The target is an ASCH domain-containing protein from Bacillota; the chain shown may be one domain of it. The binder is a nanobody, and both chains are numbered sequentially.

Target sequence: MLGEKTATSSLYMLYNNEKLPKEGEYNIILNSKNEAKCITKTTKVYLKKFGEVSSEHAYKEGEGDKSLSYWSEVHERFFNECLASYNKKITLNYLVVCEEFELVHKIN

Starting nanobody: QVQLVESGGGSVQAGGSLRLSCAASGQPLIAFTLGWFRQAPGKEREGVAALNGFRGSTYYADSVKGRFTVSLDNAKNTVYLQMNSLKPEDTALYYCAATRRLAFLTLAPDYYAYWGQGTQVTVSA

The predicted pose of the binder on its target:
Amino acid sequence: MLGEKTATSSLYMLYNNEKLPKEGEYNIILNSKNEAKCITKTTKVYLKKFGEVSSEHAYKEGEGDKSLSYWSEVHERFFNECLASYNKKITLNYLVVCEEFELVHKIN
Amino acid sequence: QVQLVESGGGSVQAGGSLRLSCAASGQPLIAFTLGWFRQAPGKEREGVAALNGFRGSTYYADSVKGRFTVSLDNAKNTVYLQMNSLKPEDTALYYCAATRRLAFLTLAPDYYAYWGQGTQVTVSA
Repeated sequence: MLGEKTATSSLYMLYNNEKLPKEGEYNIILNSKNEAKCITKTTKVYLKKFGEVSSEHAYKEGEGDKSLSYWSEVHERFFNECLASYNKKITLNYLVVCEEFELVHKIN
Repeated sequence: QVQLVESGGGSVQAGGSLRLSCAASGQPLIAFTLGWFRQAPGKEREGVAALNGFRGSTYYADSVKGRFTVSLDNAKNTVYLQMNSLKPEDTALYYCAATRRLAFLTLAPDYYAYWGQGTQVTVSA
């Protein structure tokens, strides 16, 4: 994942009190020989209700045409797949973990 | 919490095939980034393949690209590693791993929080 995608989304309830990503963390992405490919930095982590995710976040996530409409459509499907084993469906009030990040260094 | 159990390891002659399975309990694997790793005796653990459940994206180590395929069966909550055209250098203990972090598709082991116990693959010349 390089260059264009600068955000991601996940369901807060599935963390189940596990540690969330933290603003300021560096992530070293390695190949199979433990050689660094790139370094990213987590720049924001916040919670939003599914129905309140912003068009700015959707654009940063970069899916499809980068619109909020497309973001909502693909995430509704995905989150329903995640919730299926719990016999639940996504609603506008489920909390979404919104993480933003930037590429700090590209190797090669 | 997610618990991961690998199976499908064994011995095979060079050129053969094996399919590894990693069954999960506790949480749906589709909500994770999933990875397969391997470690030969005396060597560092290395990433083999990764899969992101959101878009089904995959990433492969150069040494296995074209020969190995990672896939997820959400109904069975099981991730697979299909290994074809096996070589003696593929001999290793193979682990599946998972992380809730969906931001990256990476072969860095420190990115992964949950690990199975491993299954042995031995490829004879």

The site on the target combines three kinds of surface. One is helical, where F78, E81, C82 and Y86 offer greasy and aromatic patches beside acidic ones. The second is a strand surface built from N27, I29, T40, E99 and F101. The third is a rim of loops that includes E18 and E63. In the starting nanobody, P28, I30 and A31 of CDR1 lie against the helices. In CDR2, F54 covers V74, H75 and F78, while R55 forms a salt bridge with E63. CDR3 does the rest: R100 pairs with E18, R101 with E99, L102 meets F78, F104 sits among N27, I29, T40 and F101, and Y114 hydrogen-bonds to E18.

All structures and binding outcomes described here are computed from modelled complexes; none is measured.

### Candidate 1: P28Y/R101V

Annotation for P28Y/R101V: predicted to be strongly affinity-reducing, so the working design stays as it is. Binder P28 rests on target Y86, and R101 touches P21, hydrogen-bonds to N27 and pairs with E99. With both replacements the model finds no reliable placement, so the new contacts cannot be read. Valine has neither charge nor hydrogen-bonding groups in its side chain, which may leave E99 unanswered, but the pair does not show which replacement matters more.

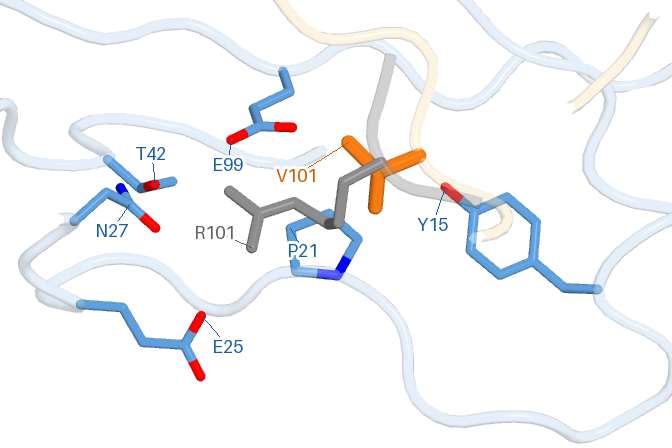
Close-up of R101V laid onto the earlier design's pose, with the old side chain gray, the new one orange and target residues including P21, N27 and E99 blue. These views use one predicted model apiece and draw its polar contacts as dashes; a bond that most other predictions lack is treated as absent in the text.

### Candidate 2: R100N/F104P

Relative to the working design, R100N/F104P is predicted to disfavor complex formation by a wide margin, and neither replacement is kept. R100 pairs with target E18 and bonds to the backbone of L14; F104 fills the space among N27, I29, T40 and F101. The model cannot place the new pair dependably. A likely reason is that proline lacks the aromatic ring that F104 sets against this patch, though R100N changes at the same time.

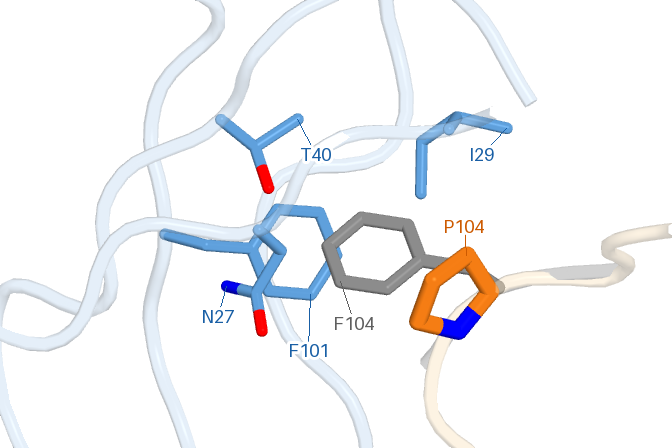
Close-up of F104P laid onto the earlier design's pose, with target residues N27, I29, T40 and F101.

### Candidate 3: L102I/Y114E

Taken together, L102I and Y114E appear to disfavor binding strongly, according to the prediction, and the working design is unchanged. L102 presses on target F78, while Y114 lies against E18 and hydrogen-bonds to it. No trustworthy pose emerges for the variant. Glutamate at 114 would put a negative charge near the negative E18, a plausible source of repulsion; the share owed to L102I remains unknown.

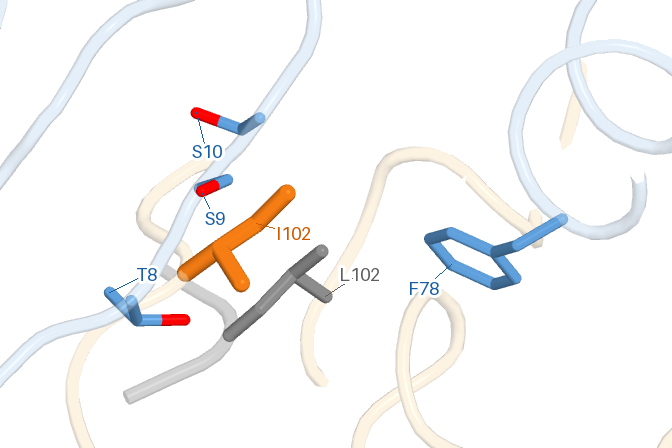
Close-up of L102I, with target residues T8, S9, S10 and F78.

### Candidate 4: G53D/R101V

Annotation for G53D/R101V: affinity-reducing by prediction, and again by a large step, so the working design stands. G53, in CDR2, only grazes target F78, and D53 finds no lasting partner. V101 loses all that R101 held at P21, N27 and E99. Elsewhere R55 gains a salt bridge with E61, but F54 leaves E63 and F104 leaves F101. As in candidate 1, valine cannot answer the charge of E99, which may contribute here too.

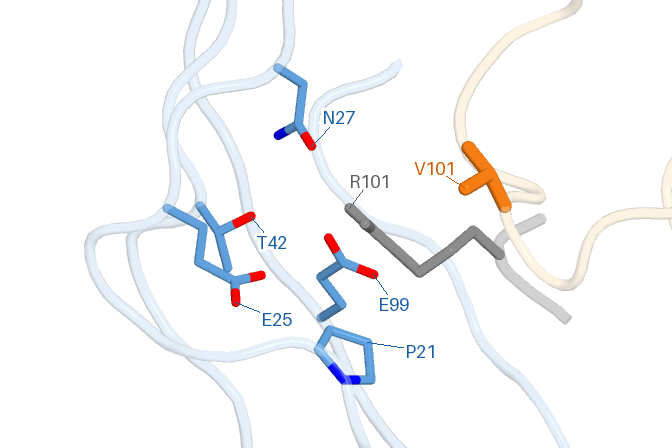
Close-up of R101V, with target residues P21, E25, N27, T42 and E99.

### Candidate 5: F104Y/L107F

Relative to the working design, F104Y/L107F is predicted to favor complex formation with the target. Both replacements are carried forward. Y104 keeps the contacts of F104 with N27, I29, T40 and F101 and adds a hydrogen bond to T40. At 107, a leucine that merely skims L30, N31 and S32 gives way to a phenylalanine resting on N31 and S32, with a backbone-to-backbone hydrogen bond to L30. Tyrosine plausibly helps by keeping the ring while adding a polar group, but the two replacements are not separated.

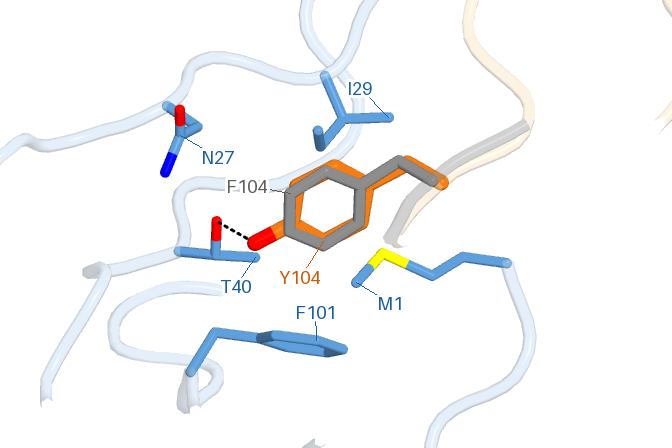
Close-up of F104Y, with target residues M1, N27, I29, T40 and F101.

### Candidate 6: Y104R/T106L

Y104R and T106L together appear to disfavor binding, and the predicted loss is large; the working design keeps Y104 and T106. R104 forms a salt bridge with target E99 but gives up the tyrosine's contacts with N27, I29, T40 and F101. L106 loses the side-chain hydrogen bond that T106 makes to the backbone of L30. One new charge pair probably does not repay the loss of an aromatic ring from this patch.

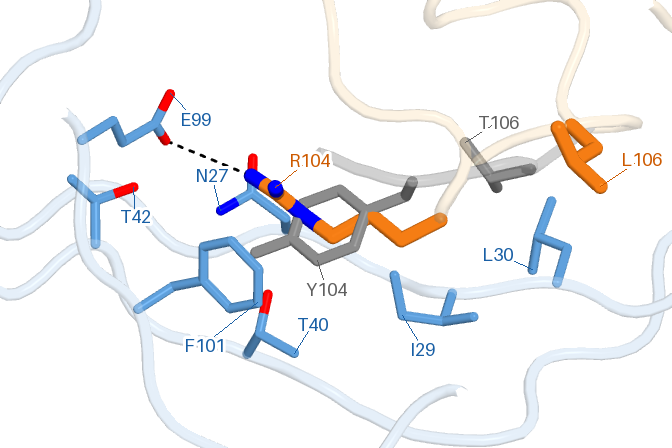
Close-up of Y104R and T106L, with target residues N27, I29, L30, T40, T42, E99 and F101.

### Candidate 7: R100D/T106G

Annotation for R100D/T106G: predicted to be strongly affinity-reducing, and not adopted. R100 pairs with target E18, and T106 bonds to the backbone of L30. The model gives no dependable position for either new residue. Aspartate reverses the charge at 100, so repulsion from E18 is a reasonable suspect, while T106G removes a side chain that was making a hydrogen bond.

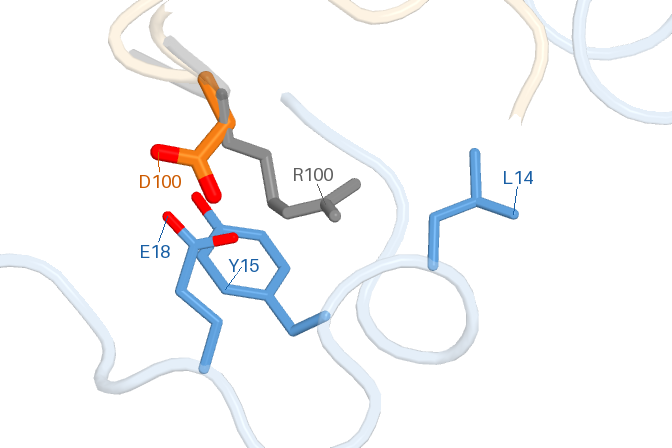
Close-up of R100D laid onto the earlier design's pose, with target residues L14, Y15 and E18.

### Candidate 8: G26A/P28L

Relative to the working design, G26A/P28L seems to disfavor complex formation, a plain rather than a large predicted loss. G26 and P28 stay. G26 sits at the edge of target Y86, and A26 makes no lasting contact. L28 moves from Y86 to C82, and neighboring A31 loses its own contact with C82. The weakened hold on the aromatic Y86 may explain the result, though the pair leaves the cause shared.

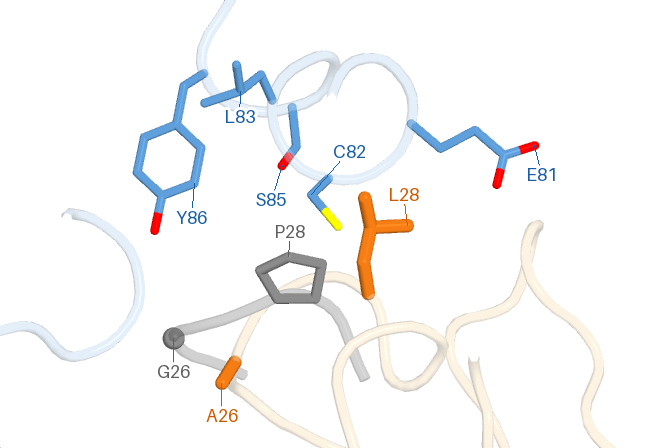
Close-up of P28L and G26A, with target residues E81, C82, L83, S85 and Y86.

### Candidate 9: R100Q/A103V

Taken as a pair, R100Q and A103V appear to disfavor binding, with a plain predicted loss, and the working design does not change. Q100 gives up the salt bridge with target E18 but still bonds to the backbone of L14, touches L14, Y15 and E18, and adds a backbone hydrogen bond to E18. V103 keeps F101 and gains T8. Against this, R55 loses its packing against E63 and Y114 its hydrogen bond to E18. These mixed contacts do not clearly explain the outcome.

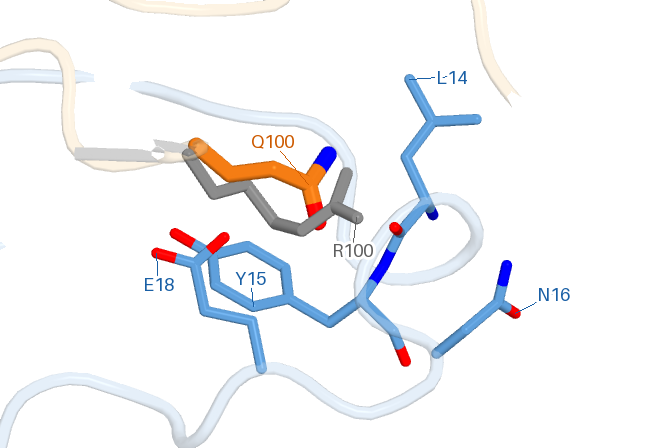
Close-up of R100Q, with target residues L14, Y15, N16 and E18.

### Candidate 10: I30Y/F54L

Annotation for I30Y/F54L: affinity-reducing by prediction, with a large drop, so I30 and F54 remain. Y30 touches the same target residues as I30 did: F78, E81 and C82. L54 keeps H75 and F78 but loses E63 and V74. Leucine is smaller than phenylalanine and not aromatic, so it probably covers this helical patch less fully, although I30Y may also play a part.

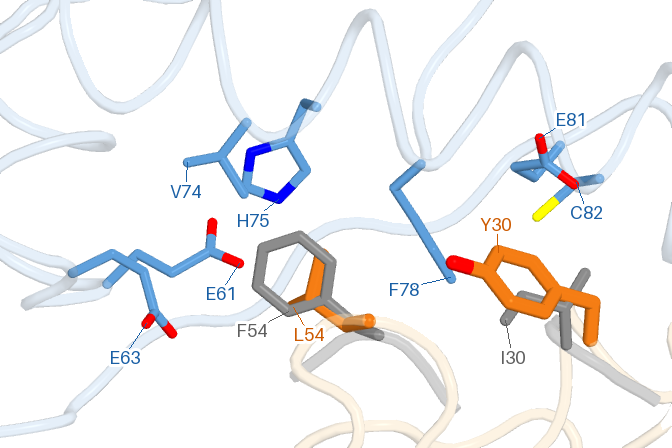
Close-up of F54L and I30Y, with target residues E61, E63, V74, H75, F78, E81 and C82.

### Candidate 11: R100L/R101S

Relative to the working design, R100L/R101S is predicted to favor complex formation, and both replacements are carried forward. L100 gives up the bonds of R100 to E18 and L14 but rests on L14 and Y15. S101 trades a salt bridge with E99 for a hydrogen bond to it, and contact with P21 disappears. Serine, unlike valine, can still offer E99 a polar partner, which may be why this position tolerates the change. The contacts do not show why losing two charges helps overall.

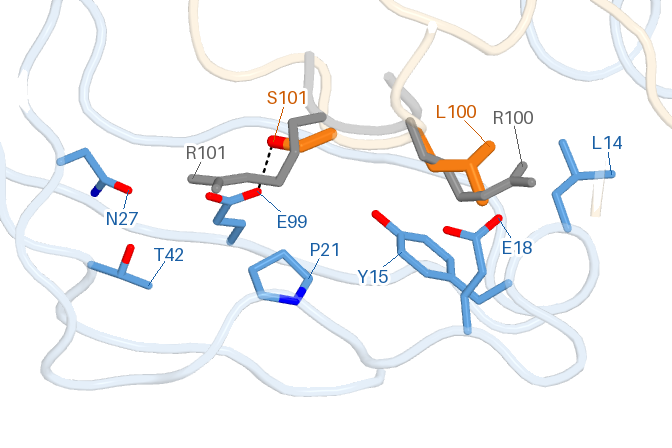
Close-up of R100L and R101S, with target residues L14, Y15, E18, P21, N27, T42 and E99.

### Candidate 12: Y59G/F107Y

Y59G and F107Y together appear to disfavor binding, with a large predicted loss, and neither enters the working design. Y107 preserves the listed contacts of F107 with target L30, N31 and S32. Y59 lies at the fringe of L30, N31 and K37, and G59 has no side chain to take its place. Losing that side chain may matter, but the contacts do not account for so large a fall: Y104 even gains a hydrogen bond to the backbone of K5, while R55 loses its packing on E63.

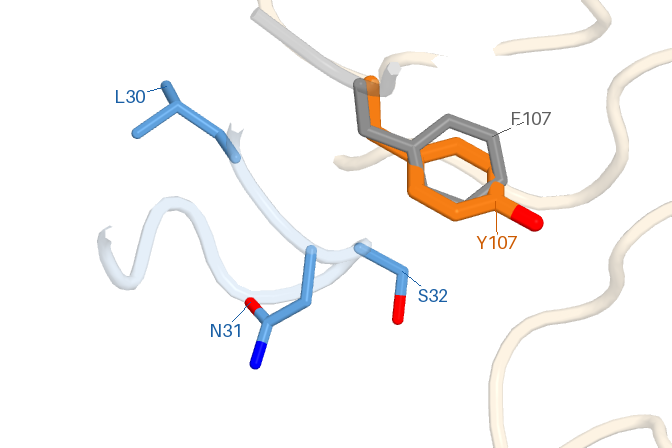
Close-up of F107Y, with target residues L30, N31 and S32.

### Candidate 13: L102V/P109G

Annotation for L102V/P109G: predicted to be strongly affinity-reducing, and the working design is retained. L102 rests on target F78; V102 keeps no lasting contact. P109 only skims L30, and G109 loses even that. R55 also comes away from E63, and R45 loses its backbone hydrogen bond to N34. Valine's shorter side chain probably fills the space beside F78 poorly, though P109G is not excluded as a cause.

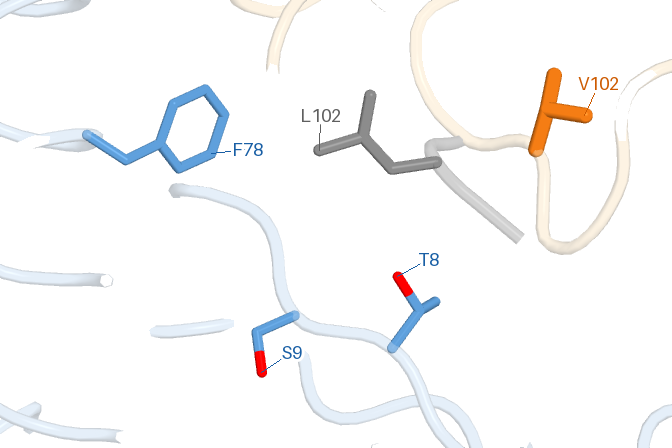
Close-up of L102V, with target residues T8, S9 and F78.

### Candidate 14: L102V/T106S

Relative to the working design, L102V/T106S seems to disfavor complex formation, again with a large predicted loss, and L102 and T106 stay. S106 keeps both roles of T106, resting on target I29 and bonding to the backbone of L30. V102 loses F78 and only brushes T8. Since the contacts at 106 survive, suspicion falls on the shorter side chain at 102, without proof from the pair alone.

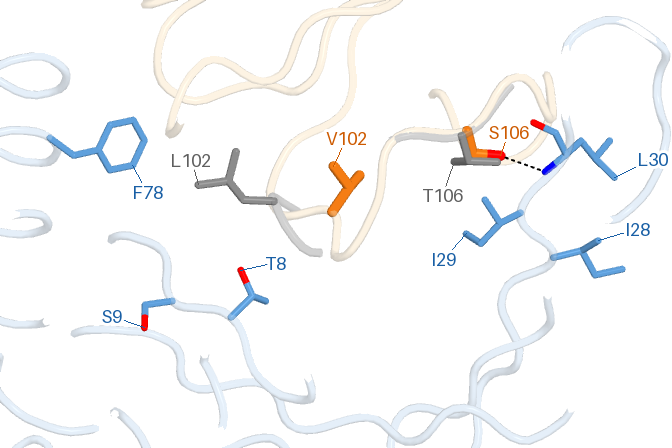
Close-up of T106S and L102V, with target residues T8, S9, I28, I29, L30 and F78.

### Candidate 15: L102S/A108I

Together, L102S and A108I appear to disfavor binding by a large predicted margin, and the working design is untouched. L102 presses on target F78, and A108 on L30. The model offers no dependable pose for the replacements. Serine is small and polar, a poor expected match for the aromatic F78; whether the bulkier isoleucine at 108 adds to the trouble cannot be told.

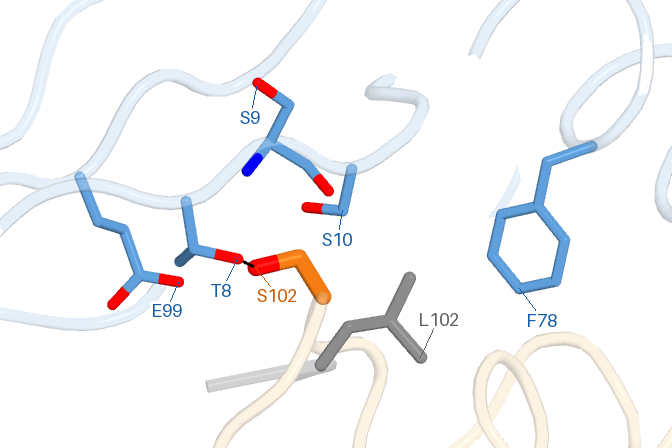
Close-up of L102S, with target residues T8, S9, S10, F78 and E99.

### Candidate 16: F54I/R55F

Annotation for F54I/R55F: affinity-reducing by prediction, to a plain degree, and not adopted. I54 stays on target V74, H75 and F78 but leaves E63. F55 touches E63 and V74 without the salt bridge that R55 makes to E63. Replacing a positive side chain with a neutral one beside an acidic residue is a likely cost, shared to an unknown extent with F54I.

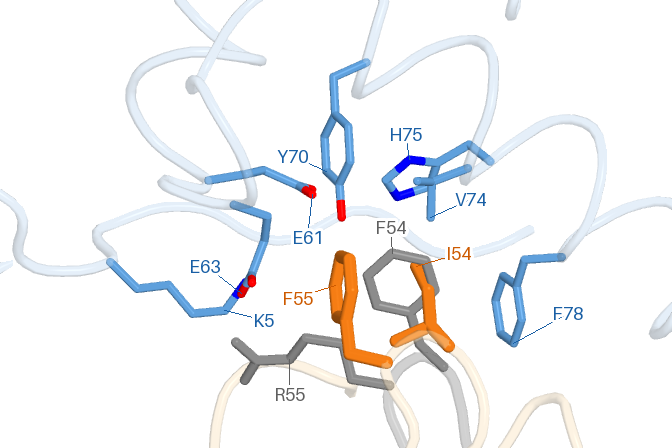
Close-up of F54I and R55F, with target residues K5, E61, E63, Y70, V74, H75 and F78.

### Candidate 17: R55F/T106S

Relative to the working design, R55F/T106S is predicted to disfavor complex formation, a plain loss, so R55 and T106 remain. S106 again keeps the contacts of T106 with target I29 and L30. F55 still touches E63 but cannot pair with its charge, and F54 loses its own contact with E63. The missing salt bridge is the likelier reason, since position 106 looks almost unchanged.

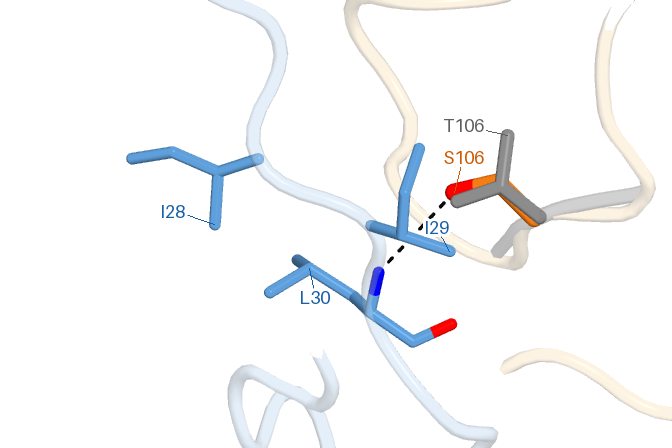
Close-up of T106S, with target residues I28, I29 and L30.

### Candidate 18: Q27Y/L105M

Taken as a pair, Q27Y and L105M appear to be binding-neutral in the prediction, and the working design is left alone. Q27 bonds to the backbone of target L14; Y27 instead rests on L14 and N16 and hydrogen-bonds to N16. M105, like L105, only grazes I29. L100 gains a backbone hydrogen bond to E18 while Y114 loses its bond there, so gains and losses may roughly cancel.

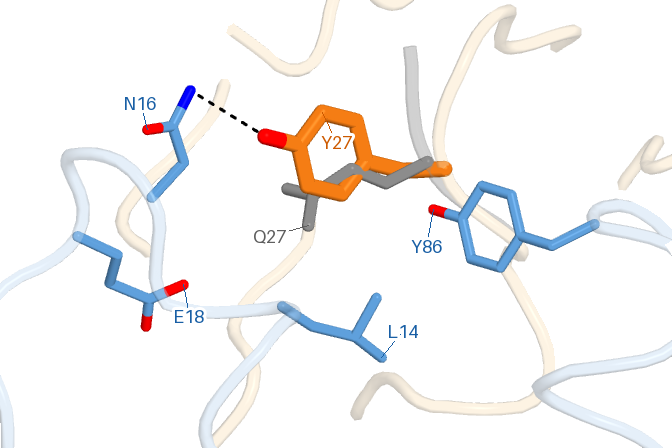
Close-up of Q27Y, with target residues L14, N16, E18 and Y86.

### The final design

The best design overall is the one reached at candidate 11, carrying F104Y, L107F, R100L and R101S. It is predicted to bind far better than the starting nanobody, and its interface is modelled with confidence.

Final nanobody: QVQLVESGGGSVQAGGSLRLSCAASGQPLIAFTLGWFRQAPGKEREGVAALNGFRGSTYYADSVKGRFTVSLDNAKNTVYLQMNSLKPEDTALYYCAATLSLAYLTFAPDYYAYWGQGTQVTVSA

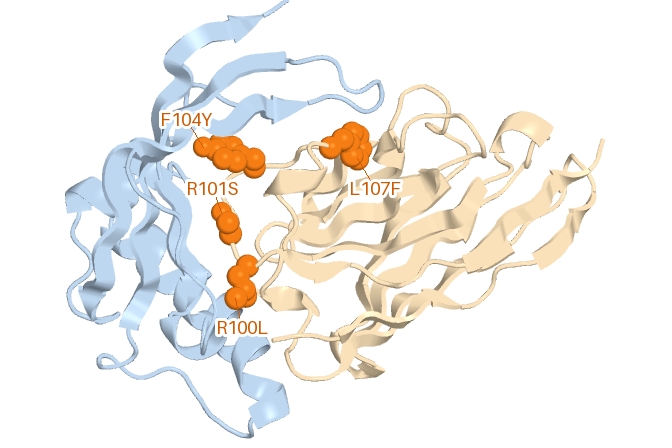
The whole final complex, with the target pale blue, the binder pale orange and the side chains that differ from the start shown as orange spheres.

### What this target wants from a binder

The predictions favor a CDR3 that places an aromatic side chain at 104, among target N27, I29, T40 and F101. Tyrosine looks best there, while proline and arginine both accompany large losses. Position 102 favors leucine against F78: isoleucine, valine and serine all appear in strongly weakened candidates, though always beside a second replacement.

CDR2 favors phenylalanine at 54, over V74, H75 and F78, and arginine at 55, paired with E63. Smaller side chains at 54 and phenylalanine at 55 accompany losses each time, again in pairs.

At 100 and 101, leucine and serine are favored together. Leucine suits L14 and Y15, and serine keeps a polar link to E99, which valine cannot. Aspartate at 100 and glutamate at 114 are best avoided, as both bring negative charge toward E18. Position 106 favors a small side chain with a hydroxyl, able to bond to the backbone of L30; serine preserves those contacts, but its own effect is never isolated. Phenylalanine at 107 arrives with F104Y, so its separate value is unsettled.

In CDR1, P28 and I30 are better left in place on present evidence, while position 27 seems more forgiving.